The surface that the binder covers on this target, a c-type cytochrome from Reinekea sp., combines helix faces and loops, and it mixes basic, acidic, aromatic and nonpolar side chains. The binder is a nanobody, which reaches that surface with its three CDR loops and part of its framework. The sequence shown for the target may be one domain of the protein.

Target sequence: MKFLKFCSVLLTLSWLSLANGAMADNNGEVLYNQYCSVCHGVIGQGDDRWPGLNDTGDMTAPPHNEKGHTWRHSSDDLVKMTLMGYRDPYNATEILTMPAYEGLLTEHQVLSIIEHIKSWWTPDQIENQRKLNQ

Starting nanobody sequence: QVQLQESGGGLVQAGGSLRLSCAVSGSISNFNDMDWYRQAPGKQRELVASLNSKTGTLYADSVKGRFTITRDNAKNTVYLQMNSLKPEDTAVYYCHAFKSGIFGGLPDLEYWGQGTQVTVSS

In silico complex, binder last:
Amino acid sequence: MKFLKFCSVLLTLSWLSLANGAMADNNGEVLYNQYCSVCHGVIGQGDDRWPGLNDTGDMTAPPHNEKGHTWRHSSDDLVKMTLMGYRDPYNATEILTMPAYEGLLTEHQVLSIIEHIKSWWTPDQIENQRKLNQ
Amino acid sequence: QVQLQESGGGLVQAGGSLRLSCAVSGSISNFNDMDWYRQAPGKQRELVASLNSKTGTLYADSVKGRFTITRDNAKNTVYLQMNSLKPEDTAVYYCHAFKSGIFGGLPDLEYWGQGTQVTVSS
Repeated sequence: MKFLKFCSVLLTLSWLSLANGAMADNNGEVLYNQYCSVCHGVIGQGDDRWPGLNDTGDMTAPPHNEKGHTWRHSSDDLVKMTLMGYRDPYNATEILTMPAYEGLLTEHQVLSIIEHIKSWWTPDQIENQRKLNQ
Repeated sequence: QVQLQESGGGLVQAGGSLRLSCAVSGSISNFNDMDWYRQAPGKQRELVASLNSKTGTLYADSVKGRFTITRDNAKNTVYLQMNSLKPEDTAVYYCHAFKSGIFGGLPDLEYWGQGTQVTVSS
């Protein structure tokens, strides 16, 4: 199974946890660890090979912390990217490089994840994103 | 295909200055951000300075007040003026361009230069 399917398998396990627990859990840290940390790291550090490619030639998961570029997107854009997923343009396949979370996470849950991610940003990076949100 | 080429690195004594240049093969106005990163041996690459057309400039805390990022759109060139250099600034410096793909239905695109060595002797 490709690395992306491996992340998708972990999402399936997290889905089973949501199915067994209350669907009302909107704790951003819990959701981040269930859905995001396997690829982006528990402290948002990303793949150690970033900004390089993995062994199959796909983009590696970027940091979500202050060292990456997640803070360069508005919250609305981050929600859209998370729910829709996307394909690496360097990848010859039609398979998404970032999985789509539509149907697994709500917009409100993704916003809660973003609030957790923002805890890693510098004050200047938080201000930068605040300007993008206006 | 966009290409970024850094220049201006070298050896300098602590307290000295350097100006790095990054020539872009296309228009720099096509990018949301033009940035400088650096990577010291055995460390992860880190953002040093960022220039965004909408939000302005941003600097890592370790370089604030010493480094200045600027651009010249007519020359498609981005600069990093580095003053009051310290041995801790020793690294390979990379030019980076970032283009959000979200509005075009594509993933984010980032382009990297090959890097230029800056060595600050004590």

Residues are numbered sequentially along each chain as shown, not by an antibody scheme. Every structure here is a computer model, and every binding outcome is a prediction scored from such models, not a measurement.

On the target, Trp71 and Arg72 lie in one helix, Asp124, Asn128, Lys131 and Leu132 in another, and Tyr86 to Tyr90 in a loop. In the starting model, the binder's Asp33 and Asp35 form salt bridges with Arg72, Thr55 sits on the Asn128 helix, and CDR3 runs along His73 and the Tyr86 to Tyr90 loop. Each design below is compared with the parent sequence, the best design so far.

It is the F98Q variant whose binding to the target is assessed first, and that binding is predicted to be on par with that of the parent sequence, which stays unchanged. In CDR3, Phe98 rests against the target's His69, Arg72 and His73; Gln98 instead hydrogen-bonds to His73. A polar contact may stand in for the lost aromatic one, although the model also loses the Asp33 salt bridge with Arg72.

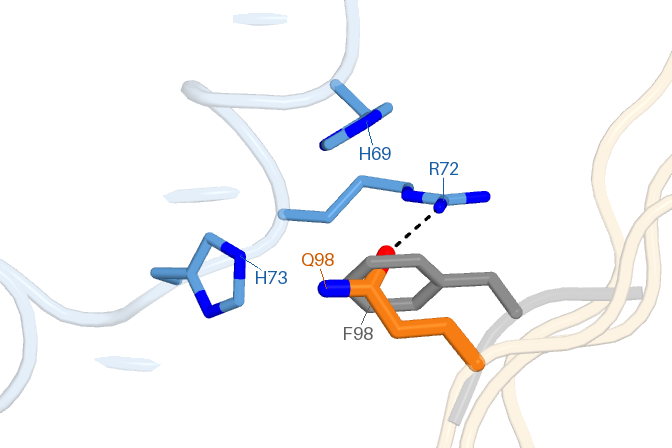
F98Q with target residues His69, Arg72 and His73; the old side chain is gray, the new one orange and the target's residues blue. These views use one predicted model apiece and draw its polar contacts as dashes; the discussion ignores those that don't recur across predictions.

The following design pairs S100G with L109P, both in CDR3. Computed annotation for S100G and L109P: affinity-neutral, so neither is carried forward. Position 100 has only marginal contact with the target before and after. Leu109 lies against Pro89, and Pro109 does the same, so one nonpolar side chain plausibly replaces another there.

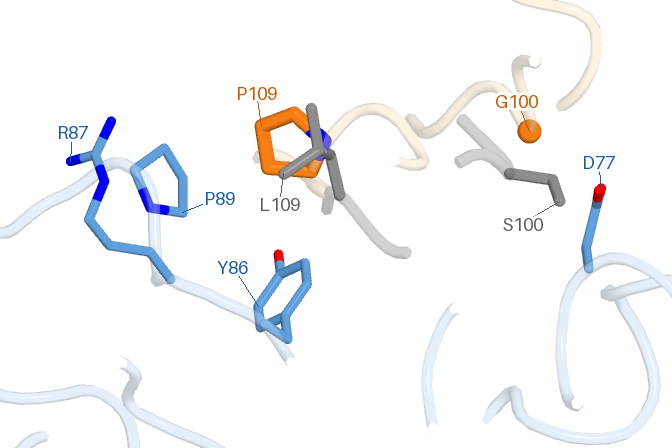
S100G and L109P, with the old binder laid onto the new pose, near target residues Asp77, Tyr86, Arg87 and Pro89.

D35V in CDR1 and S50K in CDR2 are tested together. Carrying D35V and S50K, the complex with the target appears far less stable in the prediction than the parent sequence, which is kept. In the parent, Asp35 forms a salt bridge with Arg72 and Ser50 hydrogen-bonds to it. Valine removes a negative charge and lysine adds a positive one, which probably suits Arg72 poorly. The new interface is not modelled reliably enough to compare contacts, and the two effects cannot be separated.

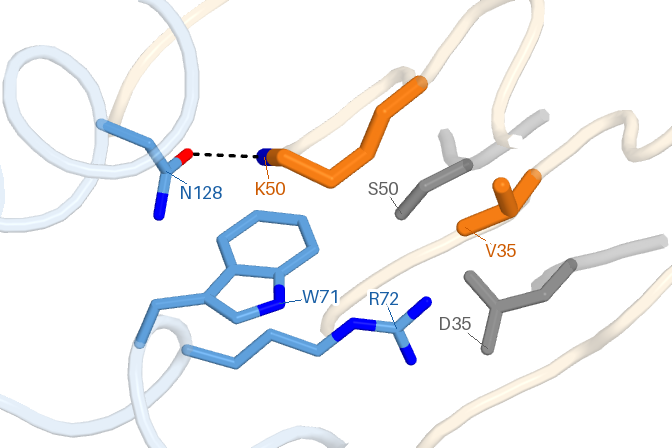
D35V and S50K with target residues Trp71, Arg72 and Asn128.

Another design joins D35R to I102M in CDR3. Predicted binding of the target by this binder after D35R and I102M deteriorates greatly, and the parent sequence stands. Arginine replaces the acid that pairs with Arg72, so like charges probably repel. Ile102 has no steady target contact in the parent, and the variant's model is too uncertain to show what Met102 does.

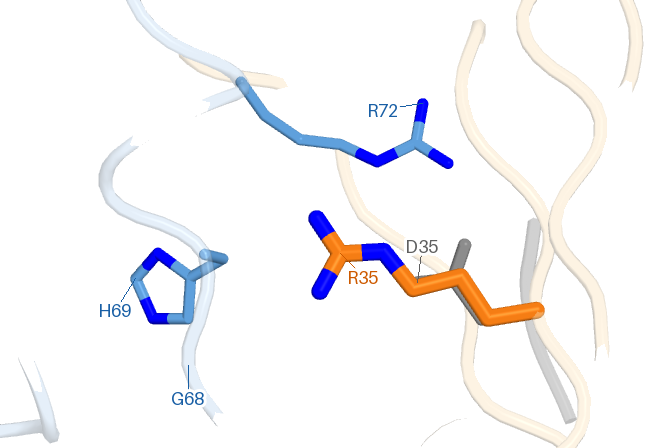
D35R with target residues Gly68, His69 and Arg72.

It is the variant with S50G and P107D whose binding to the target is assessed here, and that binding is predicted to be on par with that of the parent sequence, which is retained. Gly50 loses the hydrogen bond to Arg72 and hardly reaches it. In CDR3, Pro107 lies against Tyr86 and Pro89, whereas Asp107 has no steady target contact. The binder also shifts, bringing Leu109 against Tyr86, which may offset these losses.

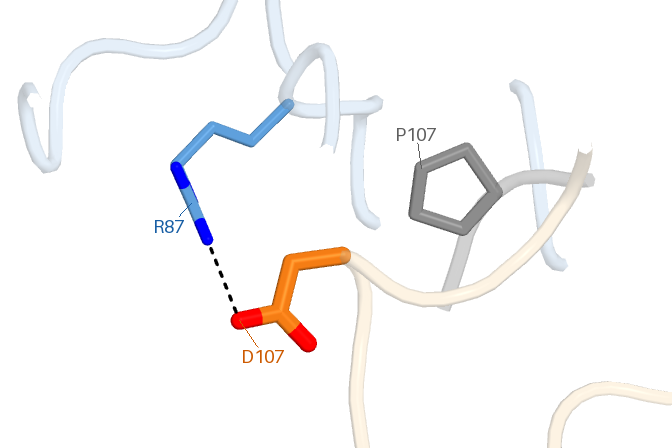
S50G and P107D design, showing P107D near target residue Arg87, with the old binder laid onto the new pose.

S50D is then tested alone. Predicted annotation for S50D: affinity-neutral, and the parent sequence does not change. Asp50 exchanges serine's hydrogen bond for a salt bridge with Arg72, and also rests against Trp71. Since Asp33 and Asp35 already supply negative charge to Arg72, further acid may add little.

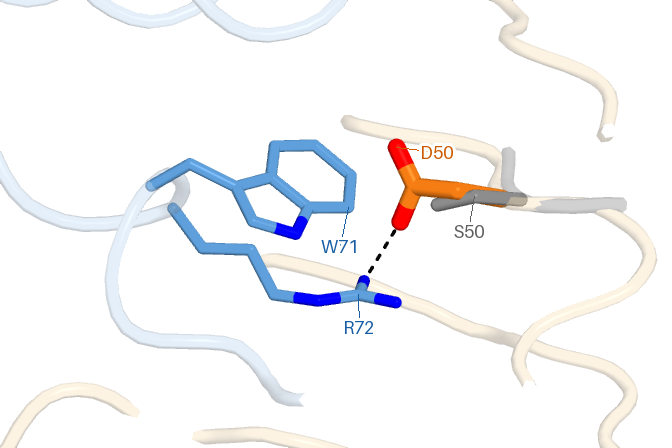
S50D with target residues Trp71 and Arg72.

T55S trims a CDR2 side chain. Carrying T55S, the complex with the target appears less stable in the prediction than the parent sequence, so threonine remains. Thr55 hydrogen-bonds to Asn128 and lies against Asn128, Lys131 and Leu132. Serine keeps the hydroxyl but lacks the methyl group, so lost nonpolar contact is a possible cause. The model of the variant is too uncertain to confirm it.

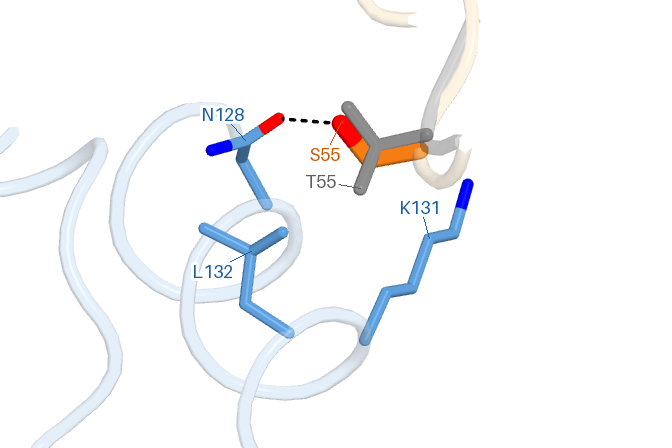
T55S with target residues Asn128, Lys131 and Leu132.

P107G returns to the CDR3 position already tried as aspartate. Predicted binding of the target by this binder after P107G improves greatly, and the substitution is carried forward in the parent sequence. Proline's contact with Tyr86 and Pro89 gives way to a backbone-to-backbone hydrogen bond between Gly107 and Arg87. Gly105 forms another with Arg87, while Leu106 now rests against Arg87 and Pro89. Glycine's flexibility probably lets the loop follow this stretch of the target more closely.

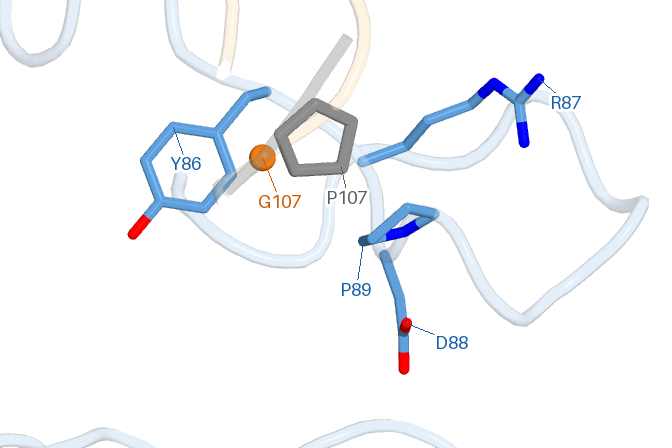
P107G with target residues Tyr86, Arg87, Asp88 and Pro89.

G104R and L109I are introduced together in CDR3. It is the variant with G104R and L109I whose binding to the target is assessed here, and that binding is predicted to be stronger than that of the parent sequence; both substitutions are carried forward. Arg104 only grazes Arg87, and Ile109 keeps leucine's nonpolar contact with Pro89. Elsewhere, Tyr37 gains a hydrogen bond to Arg72 and Gln44 one to Lys67. The contacts at the substituted positions do not explain the gain, nor can it be assigned to either change.

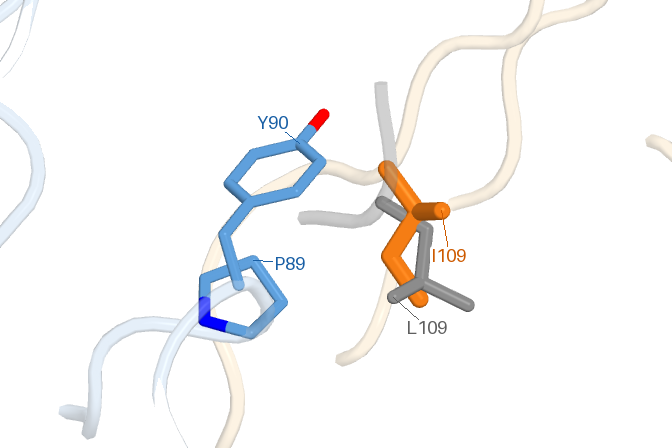
L109I with target residues Pro89 and Tyr90.

The next design combines D35K with D108N. Predicted annotation for D35K and D108N: strongly affinity-reducing, and the parent sequence is kept. Asp35 pairs with Arg72, and Asp108, in CDR3, hydrogen-bonds to His73. Lysine reverses the charge facing Arg72, a likely source of repulsion, while asparagine removes the charge at 108. No dependable interface emerges, so the separate contributions remain unknown.

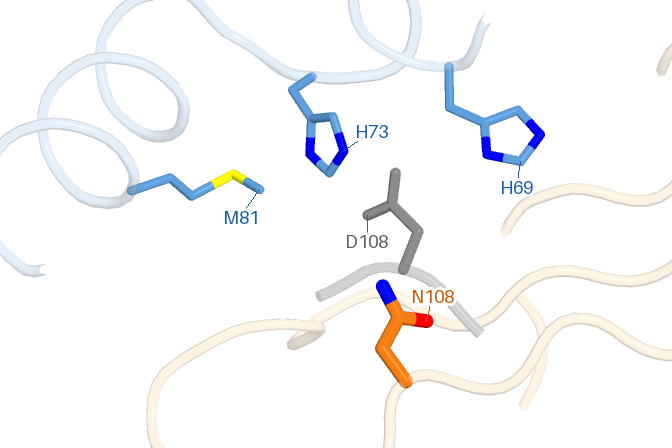
D108N, laid onto the earlier design's pose, with target residues His69, His73 and Met81.

T55S is tried again, now with D108E. Carrying T55S and D108E, the complex with the target appears far less stable in the prediction than the parent sequence, which remains in place. Ser55 keeps the hydrogen bond to Asn128 but loses threonine's backbone hydrogen bond to Lys131. Glu108 still hydrogen-bonds to His73. The binder shifts, and Gly105 loses its backbone pairing with Arg87. Glutamate's extra length may disturb the loop, but the pair does not isolate that effect.

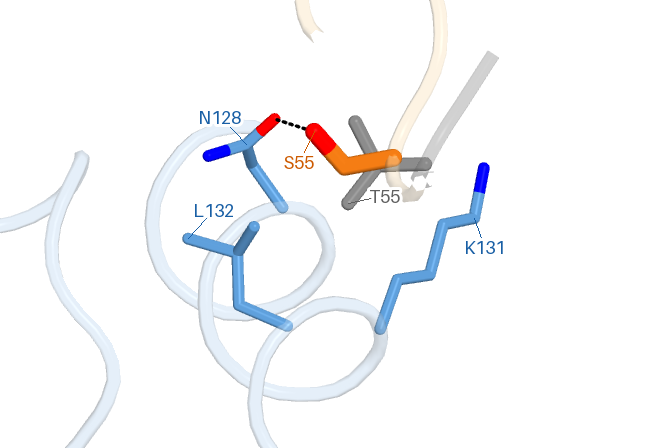
T55S, from the design with D108E, with target residues Asn128, Lys131 and Leu132.

L58V in CDR2 is joined by L106P in CDR3. Predicted binding of the target by this binder after L58V and L106P deteriorates, and neither is adopted. Leu58 lies against Trp71 and Asp124; the shorter Val58 touches Trp71 and Asn128. Leu106 rests against Arg87 and Pro89, whereas Pro106 makes only slight contact with Tyr86 and Arg87. Reduced nonpolar contact is a plausible reason, though the pose also shifts.

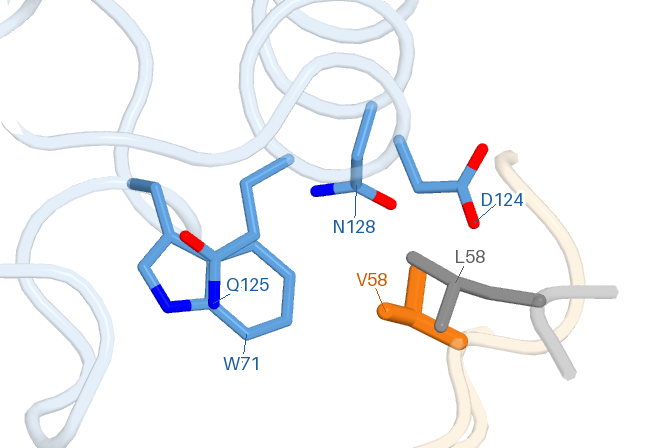
L58V with target residues Trp71, Asp124, Gln125 and Asn128.

L106R accompanies G107P, which restores the starting residue at 107. It is the variant with L106R and G107P whose binding to the target is assessed here, and that binding is predicted to be weaker than that of the parent sequence, which is unchanged. Arg106 forms a backbone hydrogen bond to Tyr86 but loses leucine's contact with Arg87 and Pro89. Pro107 lies against Met59, Tyr86 and Pro89, yet gives up glycine's backbone pairing with Arg87. That lost pairing may matter, but the two changes are not separated.

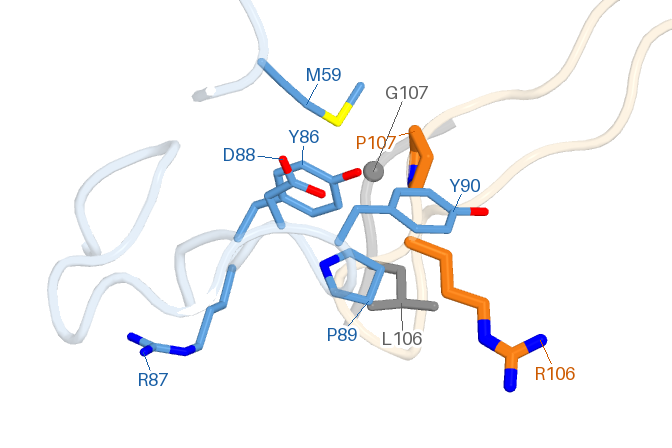
L106R and G107P with target residues Met59, Tyr86, Arg87, Asp88, Pro89 and Tyr90.

D108S tests position 108 alone. Predicted annotation for D108S: strongly affinity-reducing, so aspartate stays. Asp108 hydrogen-bonds to His73, while Ser108 loses that bond and only skims Pro89. Ser100 picks up a hydrogen bond to His73 as the pose shifts, without rescuing the prediction. Serine's lack of charge and smaller size probably both count against it.

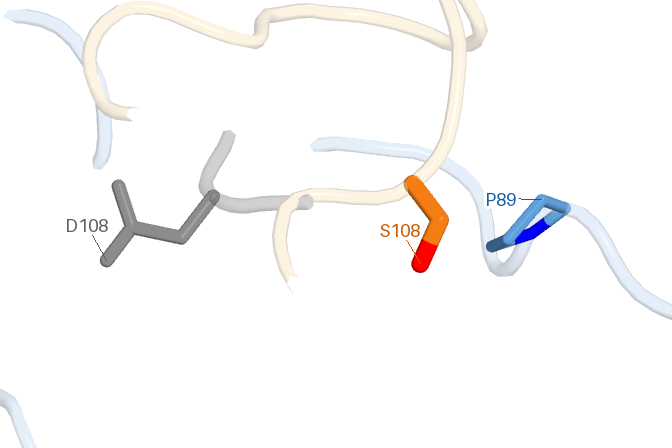
D108S near target residue Pro89, with the old binder laid onto the new pose.

D35P likewise tests position 35 alone. Carrying D35P, the complex with the target appears far less stable in the prediction than the parent sequence, which keeps its aspartate. Pro35 still rests against Arg72 but cannot form the salt bridge. His96 gains a hydrogen bond to Arg72, which does not make up the difference. The loss of negative charge beside a basic residue is the likely reason.

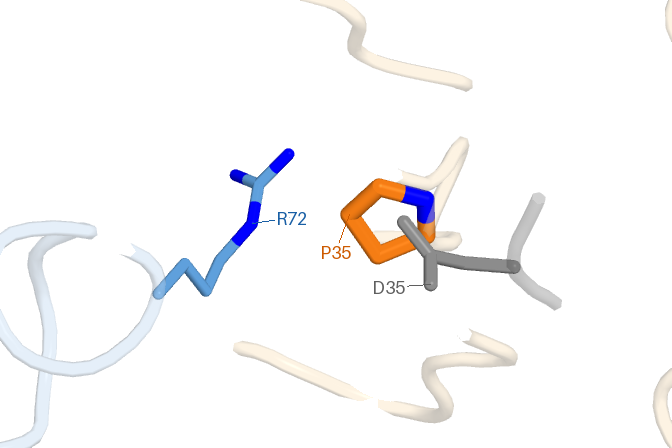
D35P with target residue Arg72.

D33Y changes the other CDR1 aspartate near Arg72. Predicted binding of the target by this binder after D33Y improves greatly, and the substitution is carried forward. Asp33 forms a salt bridge with Arg72. Tyr33 gives that up, but lies against Arg72, hydrogen-bonds to its backbone and also hydrogen-bonds to Asn128. Asp35 still pairs with Arg72, so the larger aromatic side chain probably adds contact without leaving that charge unanswered.

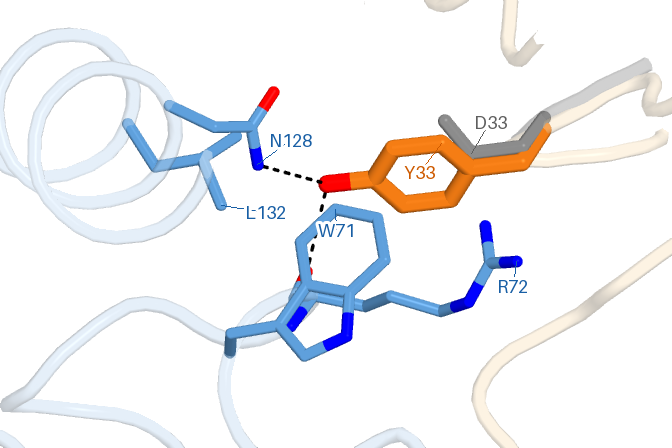
D33Y with target residues Trp71, Arg72, Asn128 and Leu132.

The best design overall therefore carries D33Y, G104R, P107G and L109I, and its binding is predicted to be far stronger than that of the starting nanobody.

Final nanobody sequence: QVQLQESGGGLVQAGGSLRLSCAVSGSISNFNYMDWYRQAPGKQRELVASLNSKTGTLYADSVKGRFTITRDNAKNTVYLQMNSLKPEDTAVYYCHAFKSGIFRGLGDIEYWGQGTQVTVSS

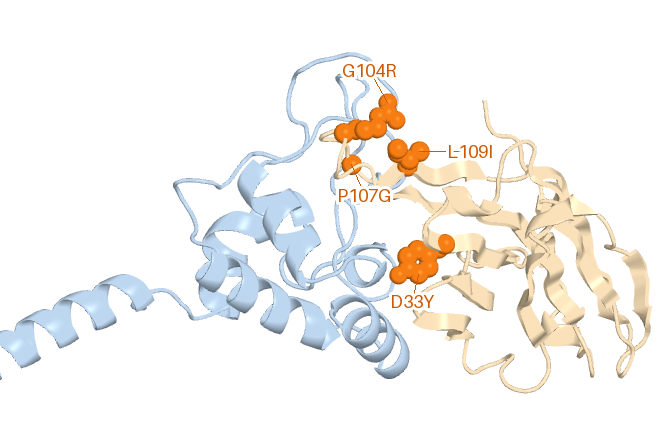
The whole final complex, with the target pale blue, the binder pale orange and the side chains that differ from the start shown as orange spheres.

For this target, the predictions favor a binder that answers Arg72 with one well-placed acid and surrounds it with other contacts. Asp35 fills that role: proline alone is predicted to be far worse, and valine, arginine and lysine all appear in designs that fail badly, though each alongside another change. Position 33 is different, because tyrosine there is predicted to do much better than aspartate by reaching both Arg72 and Asn128.

Thr55 is best kept for the Asn128, Lys131 and Leu132 patch, since even serine is predicted to weaken binding. Asp108 is best kept opposite His73: serine alone is predicted to be far worse, and asparagine and glutamate do no better in combination. At 107, glycine is favored for its backbone pairing with Arg87; aspartate brings no gain in a paired design, and a return to proline accompanies a loss.

Other lessons are less certain. Leucine at 58 and 106 looks worth keeping as nonpolar contact, but their replacements are tested only in pairs. Position 109 accepts nonpolar residues against Pro89, and the gain seen with isoleucine cannot be separated from that of Arg104. Positions 50 and 98 look tolerant: aspartate at 50 and glutamine at 98 leave the prediction about level. The main things to avoid are removing or reversing the charge at 35, replacing Asp108, and stiffening the loop at 107.